Engineer: The target is a helix-turn-helix transcriptional regulator from Bdellovibrionota, possibly just one domain of it.

Its sequence: MSTSAPASAKKNKTVPHPELDALAERIGEFIQYWGFKRIHGKIWAHLYLSEVPLDATTLVKRLRVSKALVSFSIHDLLEYNVIREVARGRGRTVLFEANPDLTGIILNVLKLRERKMLTRITAAADHLGATAEGSLREMKVSPKKLGDMRELMNSAETVLDFVIGSGAESRDLFDGLKMMMPSAAD

The starting design, a 64-residue minibinder: SRRRERDRRLLARLEEEARPLAERIQRRRERGEEGSEEGKRDFRRLLAVALRFFDVLRRYFASA

This is the structural model for those sequences.
Amino acid sequence: MSTSAPASAKKNKTVPHPELDALAERIGEFIQYWGFKRIHGKIWAHLYLSEVPLDATTLVKRLRVSKALVSFSIHDLLEYNVIREVARGRGRTVLFEANPDLTGIILNVLKLRERKMLTRITAAADHLGATAEGSLREMKVSPKKLGDMRELMNSAETVLDFVIGSGAESRDLFDGLKMMMPSAAD
Amino acid sequence: SRRRERDRRLLARLEEEARPLAERIQRRRERGEEGSEEGKRDFRRLLAVALRFFDVLRRYFASA
């Protein structure tokens, strides 16, 4: 039975359920948030290959993109620990370098990107399932598809936990991957 | 749809493929045997299975 405070909301409701909209939004964010943009890879490569830390101005000049794009991209890379700040140079310029811990980068990306989005989807789905069964029936929300989605989210969290929990073994993986990667100098 | 149901079954299979790999890694850790070549191979496969899982999961939701 719907427990909506205003009885009129039940009678006049022709729009999507707010909790259903929230769930759909979290799923949309998950799909969009799956990969880094090309600019992120270019910044990382310049910093990784450089023998010295570089500032944002140098990256702007090398990549021939806007200062704003570099600034936003650096912010993203810092949030995921893909790059890090080093001591400020003279003249108050911030210098950056690639994070040498590639295993930590991959694990941190999985934690911050995949875990965060999965948790938000799971919370929205749980809230939707707990809120008002009558309202869901009135909107013709499929109980089977909602259940399937929750099972898939639990499965995704399980698989992510397998990888994160195996972190000690992951350090040697990146050493092996480096040896298998084609040389950019060739 | 049929593609979504195939992907759902594939996701279940990938989780079940990942589970014994993670369990072997955990057992080696409990025995103090971290860093073995077998452990490295198991983790490489676990990571590959997990990346495939998230590719398929993304596809599953994008097909709506």
């Amino acid at each position: 039975m719907s427990t909506s405070a205003p009885a009129s909301a039940k009678k006049n409701k022709t729009v999507p359920h707010p909790e259903l909209d929230a769930l759909a939004e979290r799923i949309g964010e998950f799909i969009q948030y799956w990969g880094f943009k090309r600019i992120h890879g270019k910044i990382w490569a310049h910093l990784y290959l450089s023998e010295v830390p570089l500032d944002a101005t140098t990256l702007v000049k090398r990549l021939r993109v806007s200062k704003a794009l570099v600034s936003f991209s650096i912010h993203d890379l810092l949030e995921y620990n893909v790059i890090r700040e080093v001591a400020r140079g003279r003249g108050r310029t911030v210098l950056f370098e690639a994070n040498p811990d590639l295993t930590g980068i991959i694990l941190n990306v999985l934690k911050l990107r995949e875990r965060k989005m999965l948790t938000r989807i799971t919370a929205a789905a749980d809230h939707l399932g707990a809120t008002a069964e009558g309202s869901l029936r009135e909107m013709k929300v499929s109980p089977k598809k909602l259940g399937d989605m929750r099972e898939l989210m639990n499965s995704a969290e399980t698989v992510l936990d397998f990888v994160i929990g195996s972190g000690a073994e992951s350090r040697d993986l990146f050493d092996g991957l480096k040896m298998m990667m084609p040389s950019a100098a060739d | 749809s049929r593609r979504r149901e195939r992907d759902r079954r594939l996701l279940a299979r990938l989780e079940e493929e990942a589970r014994p790999l993670a369990e072997r890694i955990q057992r080696r850790r409990e025995r103090g045997e971290e860093g073995s070549e077998e452990g490295k191979r198991d983790f490489r496969r676990l990571l590959a299975v997990a990346l495939r899982f998230f590719d398929v999961l993304r596809r599953y939701f994008a097909s709506a």

Where is the site?

Analyst: On a largely helical, hydrophobic surface around the target's Y33 and W34, T103 to L118, and D148 to G167, faced by two binder helices. All structures and outcomes here are model predictions, not experimental results.

Engineer: Take E15F/A48F/F53Y. The binder's E15 hydrogen-bonds to the target's S155, A48 has no steady contact, and F53 lies against S155, A156 and V159. Does this mutant bind worse than the start?

Analyst: No, it is predicted to bind better and becomes the current lead. F15 covers the target's S155, T158, V159 and F162, Y53 hydrogen-bonds to the A156 backbone, and F48 finds no steady partner. More buried nonpolar surface may help, but no single substitution can be credited.

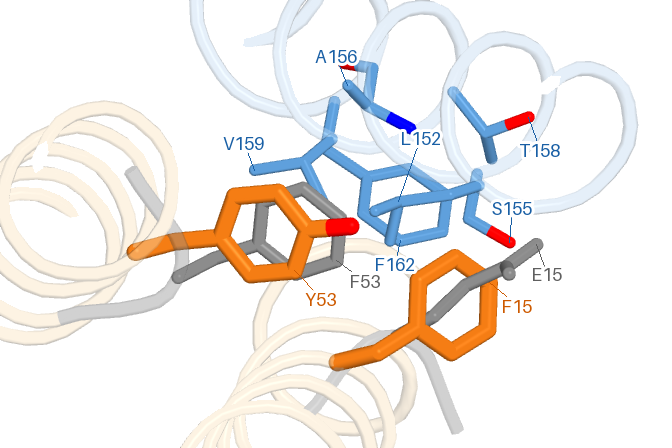
E15F and F53Y near the target's S155, A156, V159 and F162, with old side chains gray, new ones orange and target residues blue. The close-ups each come from a single predicted structure, whose polar contacts are dashed; only those that persist from model to model count as bonds in the text.

Engineer: How would binding shift with Y53G, removing the ring beside the target's A156 and V159?

Analyst: It would likely weaken sharply, and no reliable bound arrangement emerges. Glycine probably leaves a cavity and loosens the binder's second helix. Y53 stays.

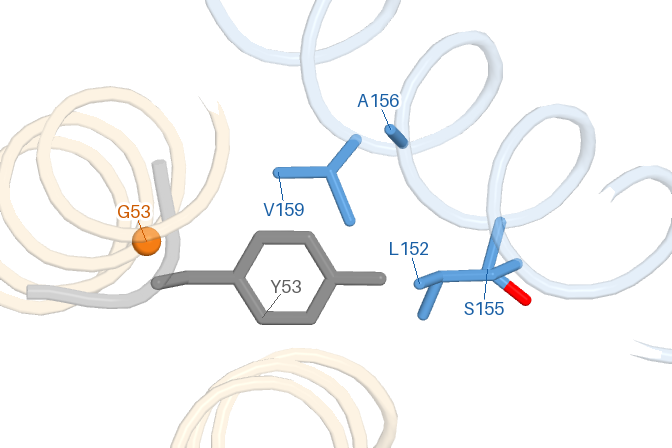
Y53G beside the target's A156 and V159.

Engineer: In the binder's first helix, L11 touches the target's L152, while F15 and R19 meet F162. Is binding lower or higher after L11P/F15Y/R19Q?

Analyst: Far lower in the prediction, with no dependable placement, so all three are dropped. Helix-breaking proline is the natural suspect, though its effect isn't isolated.

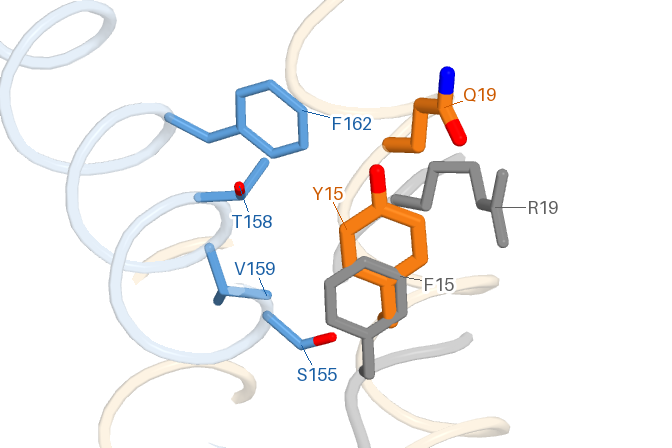
F15Y and R19Q near the target's V159 and F162.

Engineer: The binder's L47 rests on the target's I106. Predict the consequence of L47K.

Analyst: Probably much weaker engagement, so the current lead stands. The model cannot settle on a complex, plausibly because lysine brings a charge into hydrophobic surroundings.

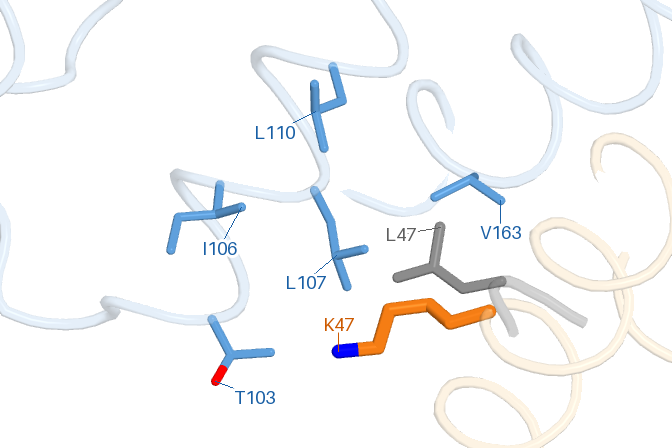
L47K near the target's I106, L107 and L110.

Engineer: The binder's F54 nestles against the target's L118, A156 and L160. Does F54Y bind less well than the current lead?

Analyst: Yes, less well by prediction, and F54 stays. Tyrosine hydrogen-bonds to the A156 backbone and touches E114 and M117, but loses L160. The bond may not repay burying a hydroxyl and disturbing the packing.

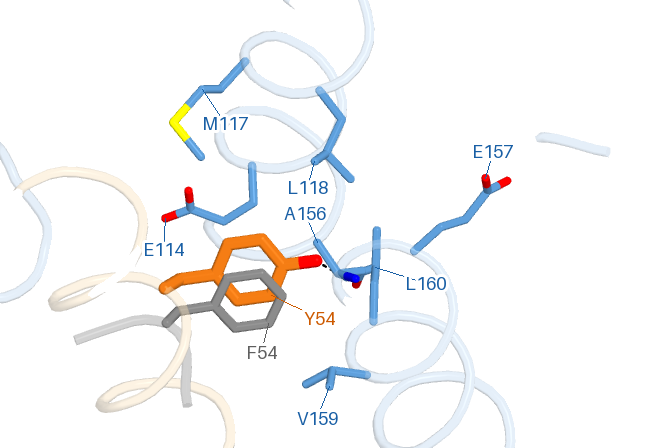
F54Y among the target's E114, M117, L118, A156 and L160.

Engineer: Can you tell me how binding shifts, if at all, with F61Y? The binder's F61 touches the target's M153.

Analyst: Predicted binding shifts downward, so F61 remains. Tyrosine reaches M149 and L152 as well, but the binder's Y53 loses its hydrogen bond. This greasy patch may suit an unadorned ring better.

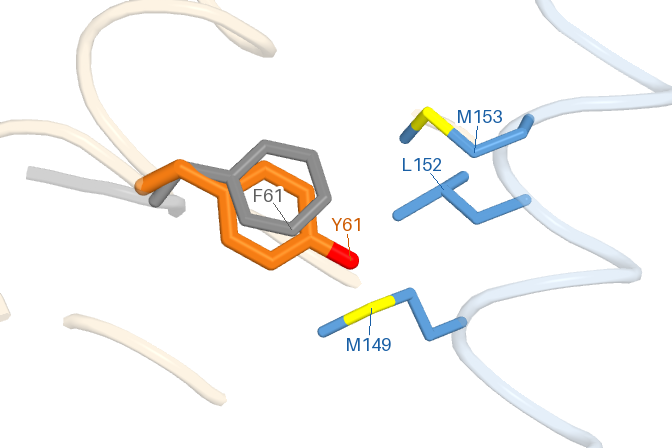
F61Y against the target's M149, L152 and M153.

Engineer: The binder's D55 hydrogen-bonds to the target's Y33. Is D55A worse at binding than the current lead?

Analyst: No, it is modelled as better and takes over as the current lead. Alanine sits against both Y33 and W34. It favors helices and avoids a carboxylate beside those rings, which may outweigh the lost bond.

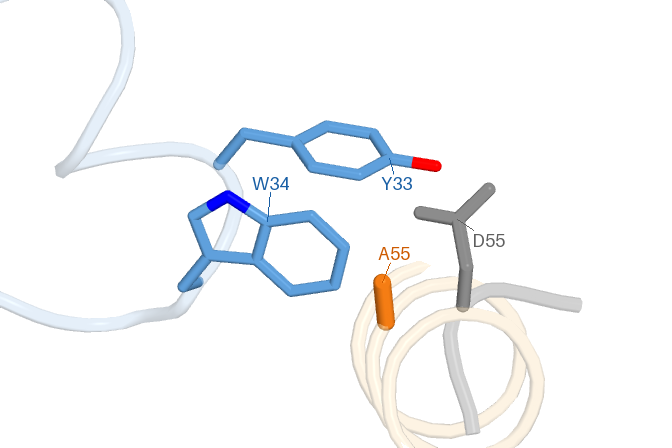
D55A beside the target's Y33 and W34.

Engineer: The binder's L51 leans on the target's W34 and I106. How would binding shift with L51M?

Analyst: It would probably not shift, and L51 is kept. Methionine touches the same residues, suggesting that either hydrophobic chain fits.

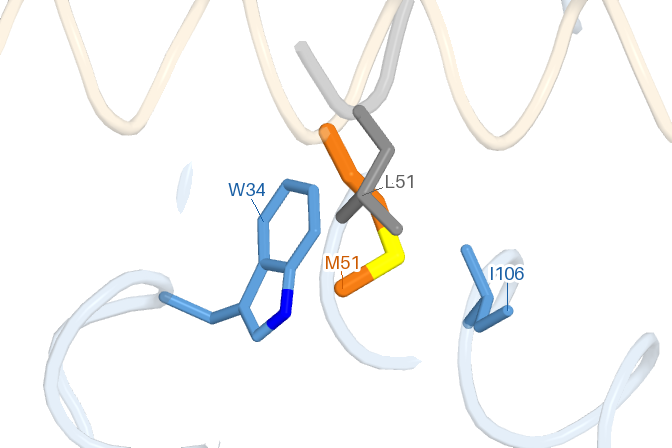
L51M against the target's W34 and I106.

Engineer: The binder's R52 only grazes the target's W34. Is binding lower or higher after R52N?

Analyst: Higher, as predicted by the model, making this the current lead. Asparagine hydrogen-bonds to W34. A short amide may hold that position more readily than a long, flexible arginine.

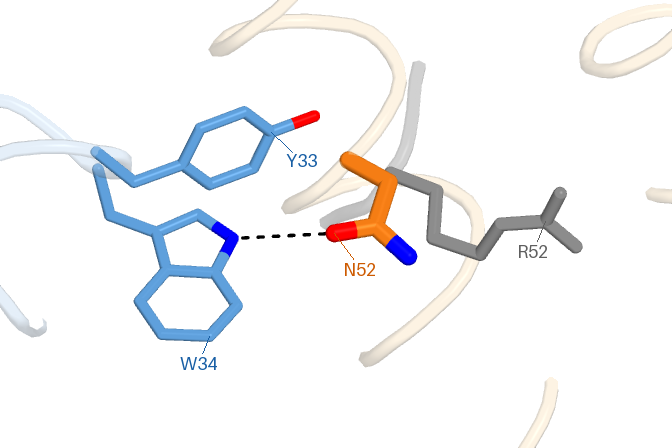
R52N near the target's Y33 and W34.

Engineer: Predict the consequence of A50L. The binder's A50 brushes the target's L110, V159 and V163.

Analyst: Probably far weaker engagement, so A50 stays. Leucine presses on those residues and L160, but the binder shifts, and its F15 and A18 lose the target's F162. The larger side chain seems to act as a wedge.

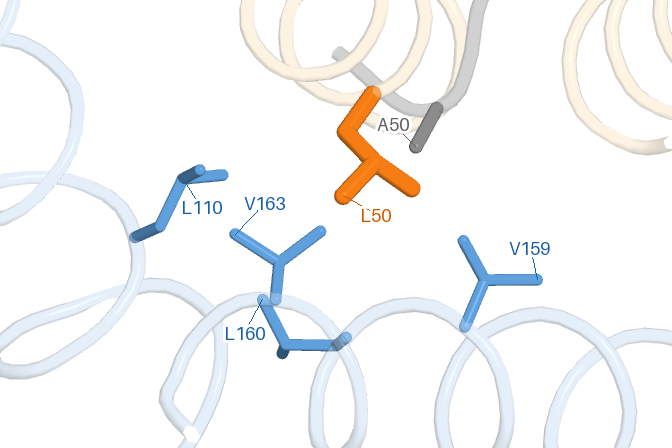
A50L among the target's L110, V159, L160 and V163.

Engineer: The binder's R29 makes faint contact with the target's G165 and E169. Does R29Q bind less well?

Analyst: No, it is expected to bind about as well, leaving the current lead unchanged. Glutamine rests on E169, and this peripheral position appears not to need a charge.

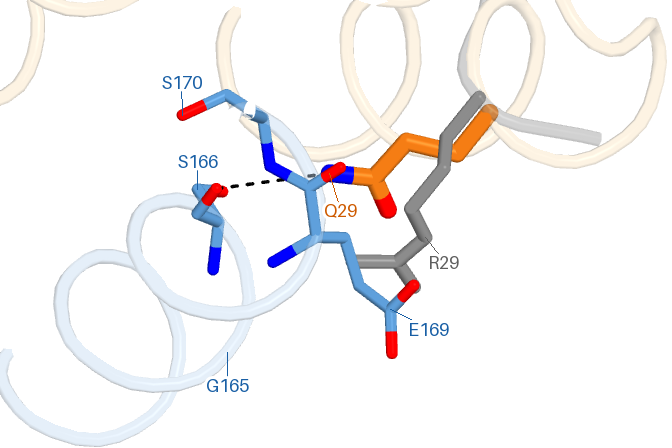
R29Q near the target's G165 and E169.

Engineer: The binder's Y53 still lies on the target's A156 and V159. How does binding shift, if at all, with Y53D?

Analyst: Steeply downward in the model, and Y53 is retained. Aspartate makes no lasting contact, and the binder's F15 and A18 come off F162. As with glycine, losing the ring probably leaves this nonpolar surface unfilled.

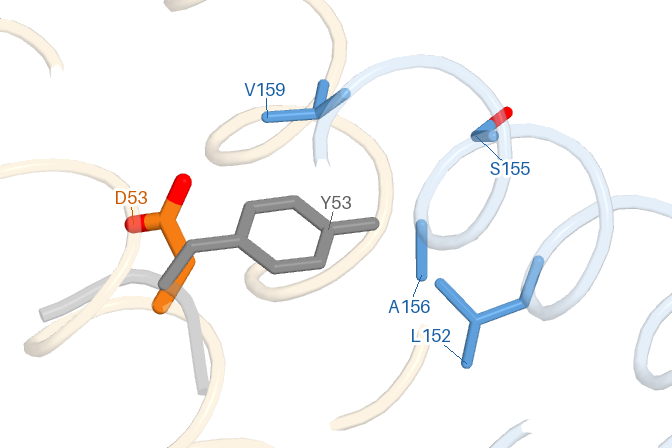
Y53D beside the target's A156 and V159.

Engineer: The binder's L47 now touches the target's T103, I106 and L107. Is L47A worse at binding?

Analyst: No, it is predicted to be better and becomes the current lead. Alanine keeps only I106, but the binder's F43 gains L107 and its R44 gains T103. A small side chain may let the helix settle closer, without the charge that lysine brought.

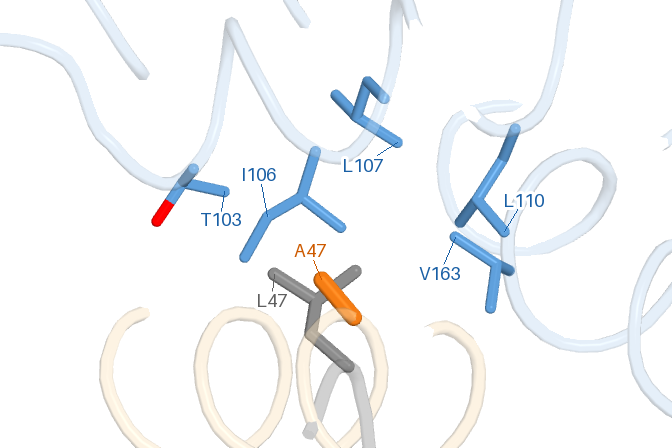
L47A near the target's T103, I106 and L107.

Engineer: The binder's R8 scarcely reaches the target's D148 and L152. How would binding shift with R8K?

Analyst: It would probably stay about the same, so R8 remains. Lysine finds no steady partner, suggesting that this edge contributes little.

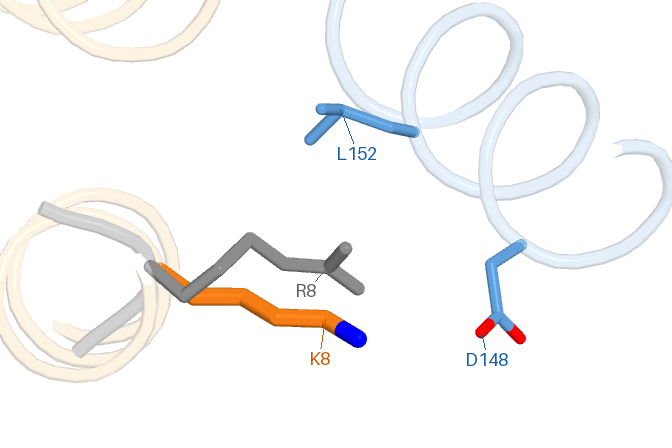
R8K near the target's D148 and L152.

Engineer: The binder's F15 spans the target's S155 to F162, A47 touches I106, and N52 hydrogen-bonds to W34. Is binding lower or higher after F15E/A47L/N52V?

Analyst: Lower in the prediction, so the mutant is set aside. Glutamate hydrogen-bonds to S155 but loses F162, leucine regains T103 while the binder's R44 loses it, and valine gives up the bond to W34. Any of these could contribute.

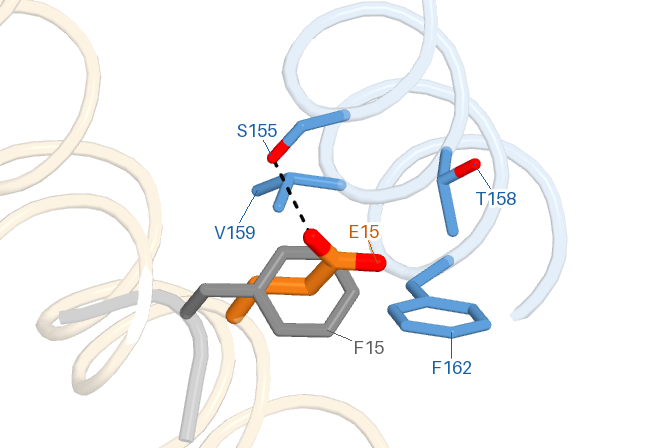
F15E against the target's S155, T158, V159 and F162.

Engineer: Which design comes out best overall?

Analyst: The one carrying E15F/L47A/A48F/R52N/F53Y/D55A. It is predicted to bind far better than the start, with a confidently modelled interface.

Its sequence: SRRRERDRRLLARLFEEARPLAERIQRRRERGEEGSEEGKRDFRRLAFVALNYFAVLRRYFASA

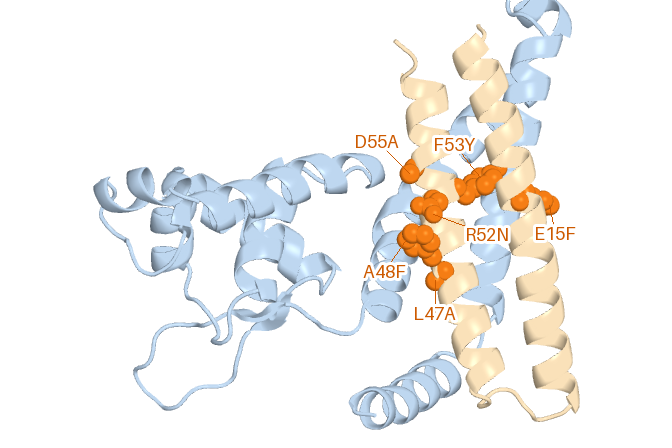
The whole final complex, with the target pale blue, the binder pale orange and side chains that differ from the start as orange spheres.

Engineer: So what does this target want from a binder?

Analyst: The predictions favor a closely fitted hydrophobic face, mostly on the binder's second helix. They favor an aromatic ring at binder position 53 over the target's A156 and V159, and phenylalanine rather than tyrosine at 54 and 61, against L118 and L160 and against M153 respectively. The binder's F15 covers V159 and F162, though its benefit is never isolated.

Alanine is favored at binder positions 47, 50 and 55. Beside the target's W34, leucine or methionine suits 51 and asparagine suits 52, while peripheral 8 and 29 tolerate the polar swaps tried. The predictions argue against lysine at 47, bulk at 50, removing the ring at 53 and, tentatively, proline in the first helix. An added contact or hydrogen bond seems to help only when the surrounding packing survives it.